# Designing a minibinder for a DUF1783-domain-containing protein

The target is a DUF1783-domain-containing protein from Agaricomycotina.

Target sequence: MNAERLSSSVVQQLSSRLKLDPRLVPVLGERVRLEPRWWALGEPYISGAVNLLQGNVDVSFRIQGSRGKGTLYFTSIRQEKGAPFTILRFKVICDDGTVVSLLPNES

Starting binder: SPAIQRGRRILRRMIRQFQSAHDELAREAAREGSVSPGAAALMRALRVFIDIFREHLAELERRAS

This is the structural model for those sequences.
């Protein structure tokens, strides 16, 4: 598969349209957003850090759509400032156990 | 409500951090004259996360008022 063609179509569509992602909609439904009242449920669902000096973004948080809920995980690193970023993890683990990968170039 | 205020603080912090990361990537791209595919994907993901966080923050602000 042509890496340029795959990267352009998959990454752009998935990254900018998480709420309407065609791989998420069958499991979570529409209107995907942060789980309502996650802060009142006693669990900190926005976890992780953003640190460009070390090149790390490592976060997770709860999301909810019209049909279900899940946890979004996103991890991006670089070895040093100036180095290319690598997305190590970009996925949703749905409460029913379904795993939806949002990694660029994975399909 | 202390829980709502905590949630607002967390969301504002994450929005600020993600926006700062996005803007730094944009500045790097401007200096280099191009955007690598990896950096472009990261910037798009950050924009999506910021949209999600701002939507939730607006809901908490309505509840706090």
């Amino acid at each position: 598969m042509n890496a340029e063609r795959l990267s352009s179509s998959v990454v752009q569509q998935l990254s900018s349209r998480l709420k309407l992602d065609p791989r998420l909609v069958p499991v979570l439904g529409e209107r995907v957003r942060l789980e309502p009242r996650w802060w009142a449920l006693g669990e900190p669902y926005i976890s992780g850090a953003v640190n460009l000096l070390q090149g790390n973004v490592d976060v997770s948080f709860r999301i909810q759509g019209s049909r279900g809920k899940g946890t979004l995980y996103f991890t991006s690193i670089r070895q040093e400032k100036g180095a290319p970023f690598t997305i190590l993890r970009f996925k949703v683990i749905c409460d029913d156990g379904t795993v939806v990968s949002l990694l660029p170039n994975e399909s | 409500s202390p829980a709502i205020q905590r949630g607002r603080r967390i969301l504002r912090r994450m929005i600020r951090q993600f926006q700062s990361a996005h803007d730094e990537l944009a500045r790097e791209a401007a200096r280099e004259g191009s955007v690598s595919p990896g950096a472009a994907a990261l910037m798009r993901a950050l924009r999506v996360f910021i949209d999600i966080f701002r939507e939730h923050l607006a809901e908490l602000e309505r509840r706090a008022s």

Every structure and binding outcome here is a computer prediction, not a measurement.

## Design 1

Q: What does V48L, a longer side chain on the binder's second helix, do?

A: Predicted binding is improved, and this becomes the running best. Val48 lies against target Leu18, whereas Leu48 meets target Lys19, and binder Ser20 gains contact with target Leu52. Leucine's reach may suit the hydrocarbon stem of the lysine.

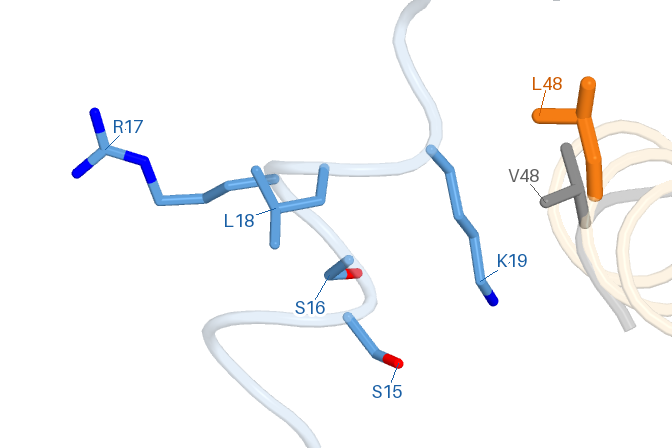
V48L beside target Ser15 to Lys19, with the old side chain gray, the new one orange and target residues blue. Only one of the repeated predictions is pictured each time, with dashes for its possible hydrogen bonds; a bond that most other predictions lack is treated as absent in the text.

## Design 2

Q: How does F53T/E59D, shortening two second-helix side chains, fare?

A: Predicted binding is greatly reduced. Binder Phe53 rests on target Leu34, Ile46 and Phe61, while Glu59 only grazes target Arg33. The variant has no reliable placement. Losing the ring is the likelier cause, though the edits are not separated.

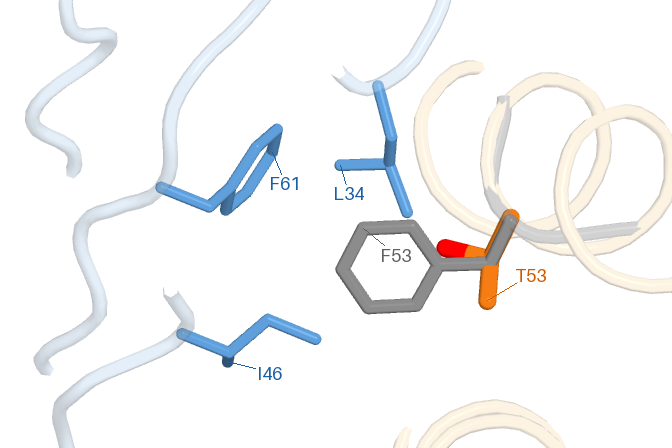
F53T, overlaid on the earlier pose, with target Leu34, Ile46 and Phe61.

## Design 3

Q: What happens when L42R puts a charge on the second helix?

A: It sharply reduces predicted binding. Binder Leu42 nestles against target Phe74 and Phe85, and with arginine no convincing complex forms. This oily patch probably has trouble burying a long, charged side chain.

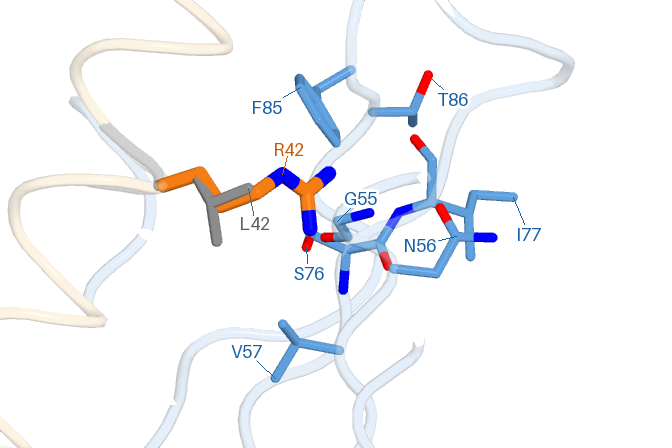
L42R on the earlier pose, with target Gly55 to Val57, Ser76, Ile77, Phe85 and Thr86.

## Design 4

Q: What about R6E/E28P, both on the first helix?

A: Predicted binding is greatly reduced. Binder Arg6 and Glu28 form salt bridges with target Glu43 and Arg78 respectively, and the variant cannot be placed with confidence. Charge repulsion, lost bridges or proline's distortion of the helix could each contribute.

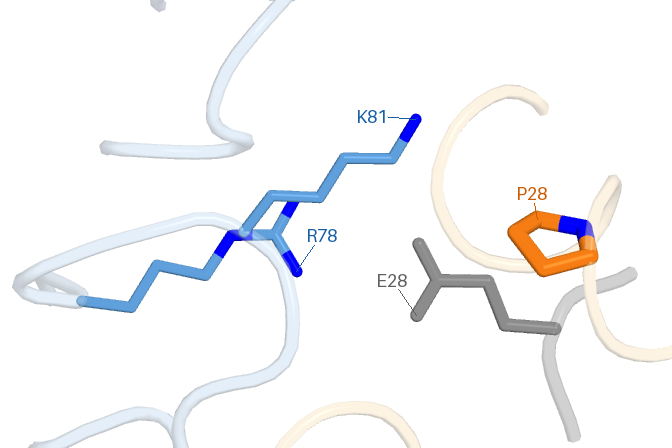
E28P with target Arg78 and Lys81.

## Design 5

Q: What follows from A3P, near the start of the first helix?

A: Predicted binding is much reduced, leaving no dependable pose. Binder Ala3 merely brushes target Gly42 and Glu43, so its contacts do not explain this. Proline may alter the local backbone.

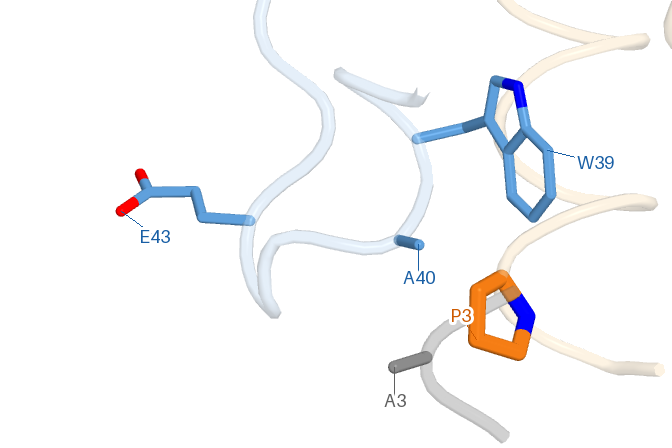
A3P with target Trp39, Ala40 and Glu43.

## Design 6

Q: F49M trades a second-helix ring for a flexible chain. What results?

A: Predicted binding is reduced. Binder Phe49 touches target Phe61, Leu72, Phe74 and Phe90; methionine keeps all but Phe90. The binder also shifts, and its Ser20 leaves target Leu52. Methionine seems to fill this aromatic pocket less completely.

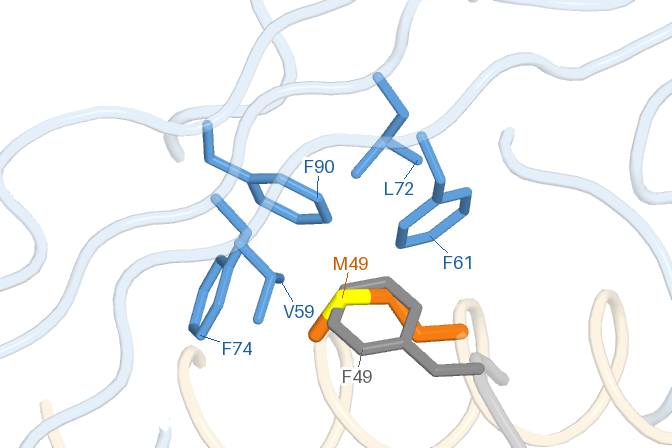
F49M with target Val59, Phe61, Leu72, Phe74 and Phe90.

## Design 7

Q: How does the second helix take two tryptophans, A45W/H56W?

A: Predicted binding is severely reduced, with no credible docking. In the running best, binder Ala45 sits against target Phe74 and Phe90, and His56 against target Leu34. Crowding is plausible at either site.

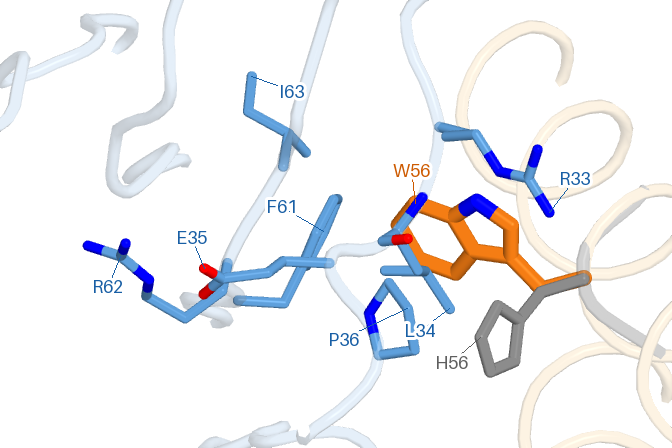
H56W, set on the earlier pose, with target Arg33 to Pro36 and Phe61 to Ile63.

## Design 8

Q: What does adding a side chain to the first helix with G7N do?

A: It greatly reduces predicted binding. Binder Gly7 skims target Gly42, Glu43 and Pro44, and the asparagine variant has no trustworthy placement. Perhaps the helix passes too close to the target to leave room for it.

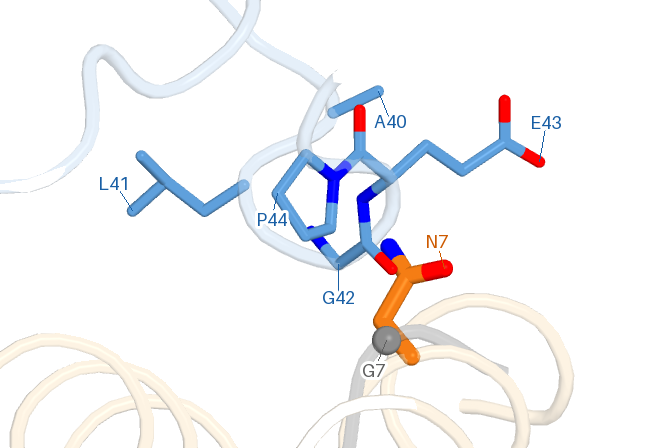
G7N on the earlier pose, with target Ala40 to Pro44.

## Design 9

Q: A3V/A45M enlarges an alanine on each helix. What is the effect?

A: Predicted binding is strongly reduced, and no clear pose emerges. Binder Ala3 hardly reaches target Gly42 and Glu43, while Ala45 abuts target Phe74 and Phe90. Methionine may crowd those rings, but valine could share the blame.

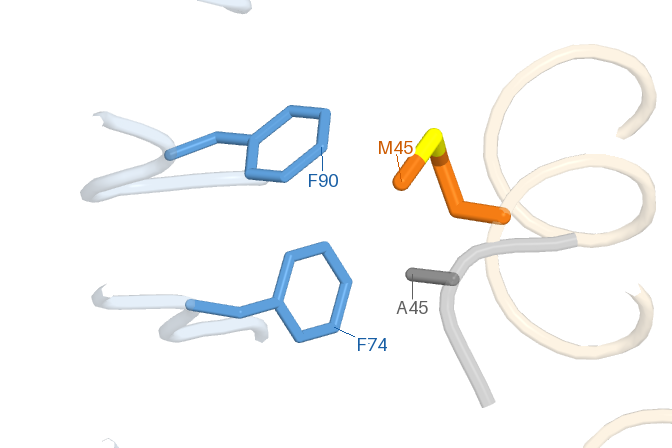
A45M with target Phe74 and Phe90.

## Design 10

Q: What happens with H56I alone, on the second helix?

A: Predicted binding is greatly reduced. Binder His56 leans on target Leu34, yet hydrophobic isoleucine gives no reliable complex. Shape may matter here, with a flat ring fitting where a side chain branched near the backbone does not.

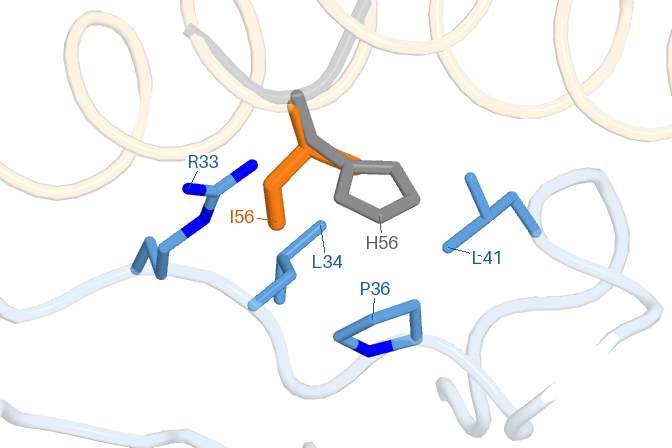
H56I, overlaid on the earlier pose, with target Arg33, Leu34, Pro36 and Leu41.

## Design 11

Q: F53Y adds a hydroxyl to a second-helix ring. How does it compare?

A: Predicted binding is sharply reduced, and the binder's position becomes uncertain. Its Phe53 lies among target Leu34, Ile46 and Phe61, whose side chains offer a hydroxyl no hydrogen bond and possibly no room.

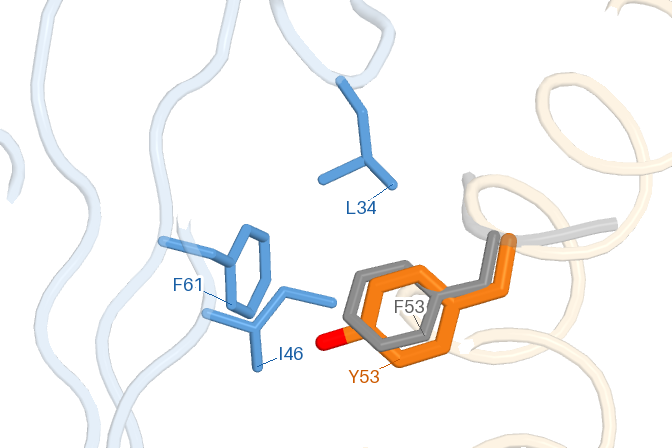
F53Y on the earlier pose, with target Leu34, Ile46 and Phe61.

## Design 12

Q: What does A39N, an amide early in the second helix, do?

A: Predicted binding is greatly improved, and A39N joins V48L in the running best. Ala39 simply touches target Phe85, whereas Asn39 hydrogen-bonds to its backbone, which probably secures the helix against that loop. Binder Ser20 loses target Leu52, so that contact appears dispensable.

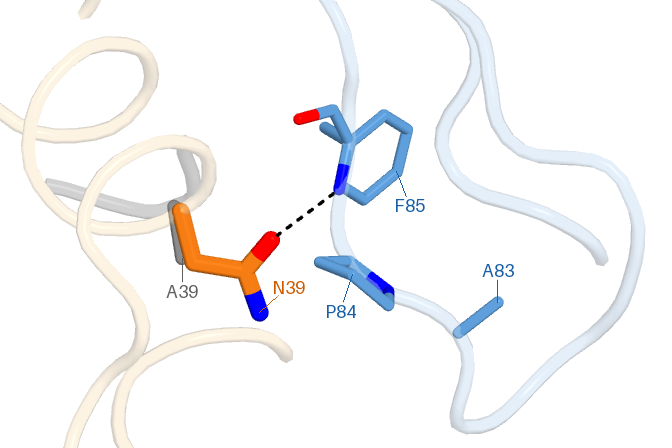
A39N with target Ala83, Pro84 and Phe85.

## Design 13

Q: What about S36G/D51E, in the binder's loop and second helix?

A: The pair reduces predicted binding. Asp51 scarcely meets target Arg17, while Glu51 lies against it and forms a salt bridge. Gly36 loses serine's faint contact with target Pro84. A more flexible loop might outweigh the new bridge, but neither edit is tested alone.

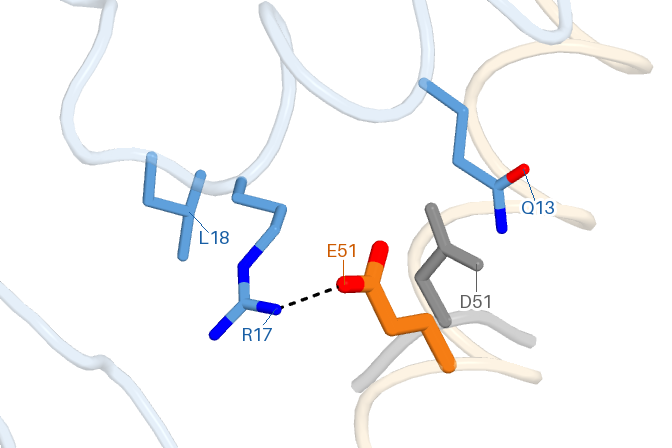
D51E with target Gln13, Arg17 and Leu18.

## Design 14

Q: How does F49Y, in the middle of the second helix, fare?

A: Predicted binding is greatly reduced, with no convincing placement. Binder Phe49 is surrounded by target Phe61, Leu72, Phe74 and Phe90. Nonpolar methionine costs less here, suggesting that the pocket tolerates incomplete filling better than a protruding hydroxyl.

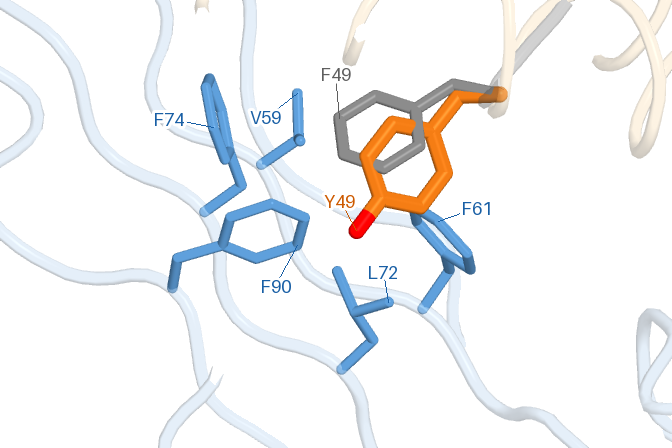
F49Y, set on the earlier pose, with target Val59, Phe61, Leu72, Phe74 and Phe90.

## Design 15

Q: I52L/R63E moves a branch and reverses a charge on the second helix. What results?

A: Predicted binding is improved, and both edits enter the running best. Binder Ile52 contacts target Arg33 and Leu34; leucine instead reaches target Leu20 and Phe61. Binder Ala3 and Ile4 also gain target Trp39, and binder Ile10 gains target Trp38. Neither Arg63 nor Glu63 keeps a lasting contact, so leucine's hydrophobic fit is an appealing explanation, though a charge effect remains possible.

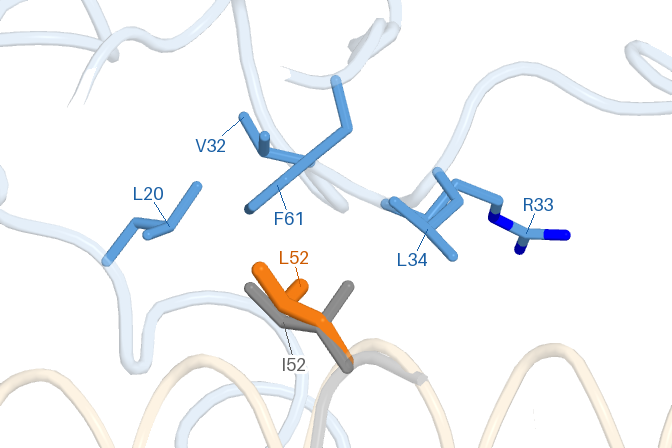
I52L with target Leu20, Val32, Arg33, Leu34 and Phe61.

## Design 16

Q: What does A3L do at the tip of the first helix?

A: Predicted binding is essentially unchanged, and the edit is not kept. Binder Ala3 now rests on target Trp39, which leucine only grazes. The extra bulk seems tolerated but adds no useful packing.

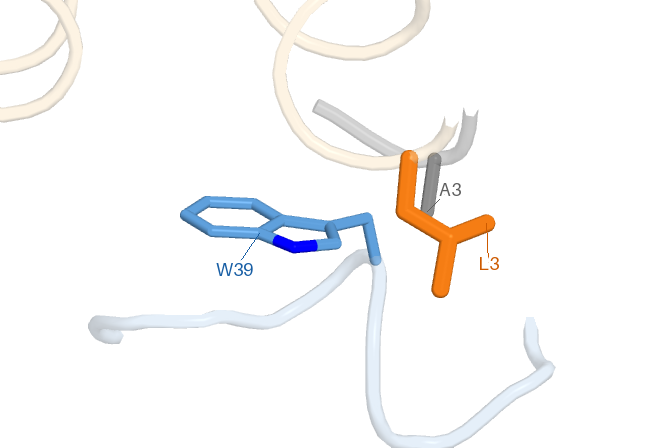
A3L with target Trp39.

## Design 17

Q: What comes of M14W/H56F, an aromatic edit on each helix?

A: Predicted binding is about unchanged, so the running best stands. Binder Trp14 keeps methionine's contact with target Ile46 and adds Ala49. Binder Phe56 retains target Leu34, Pro36 and Trp38 and adds Trp39, but lacks histidine's hydrogen bond to Trp38. Binder Ala3 and Ile4 lose target Trp39, and binder Leu48 loses target Lys19. Gains and losses may cancel.

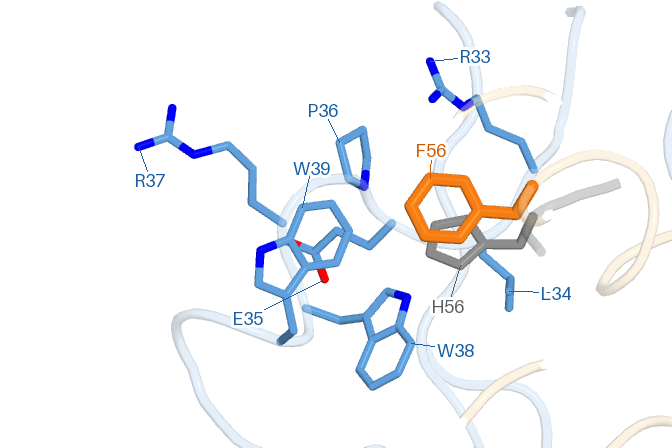
H56F with target Arg33 to Trp39.

## What the predictions favor

The best overall is design 15, carrying A39N/V48L/I52L/R63E. Its modelled interface is confident, and predicted binding is greatly improved over the start.

Final binder: SPAIQRGRRILRRMIRQFQSAHDELAREAAREGSVSPGNAALMRALRLFIDLFREHLAELEREAS

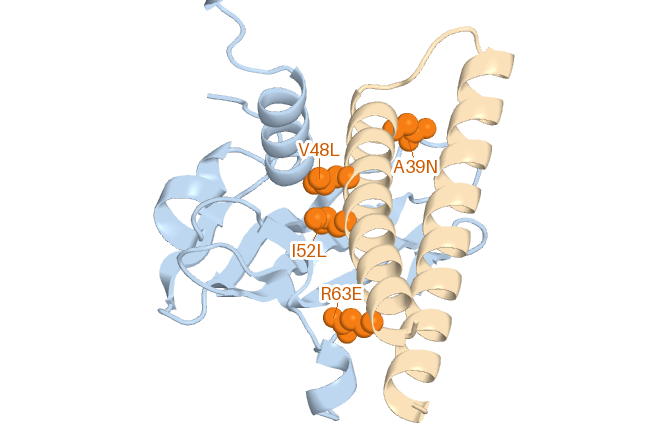
The final complex, with the target pale blue, the binder pale orange and side chains that differ from the start as orange spheres.

The predictions favor a nonpolar second-helix face against the target's strands: binder Leu42 by target Phe74, Phe49 in the aromatic pocket, and Phe53 on target Leu34, Ile46 and Phe61. Leucine is favored at binder position 48 and probably 52, and position 45 probably needs to stay small.

Around that core, they favor binder Asn39 bonding to the backbone of target Phe85, and a modest flat ring at binder position 56. In the final model, binder Glu28, Asp51 and Glu59 pair with target Arg78, Lys19 and Arg33, though none of these bridges is tested alone. The first helix lays nonpolar side chains on target Trp38, Trp39 and Ile46.

The predictions argue against arginine, hydroxyls or smaller side chains at the core positions where they are tried, against proline in the first helix, and against asparagine in place of binder Gly7. An added contact or salt bridge does not guarantee improved predicted binding.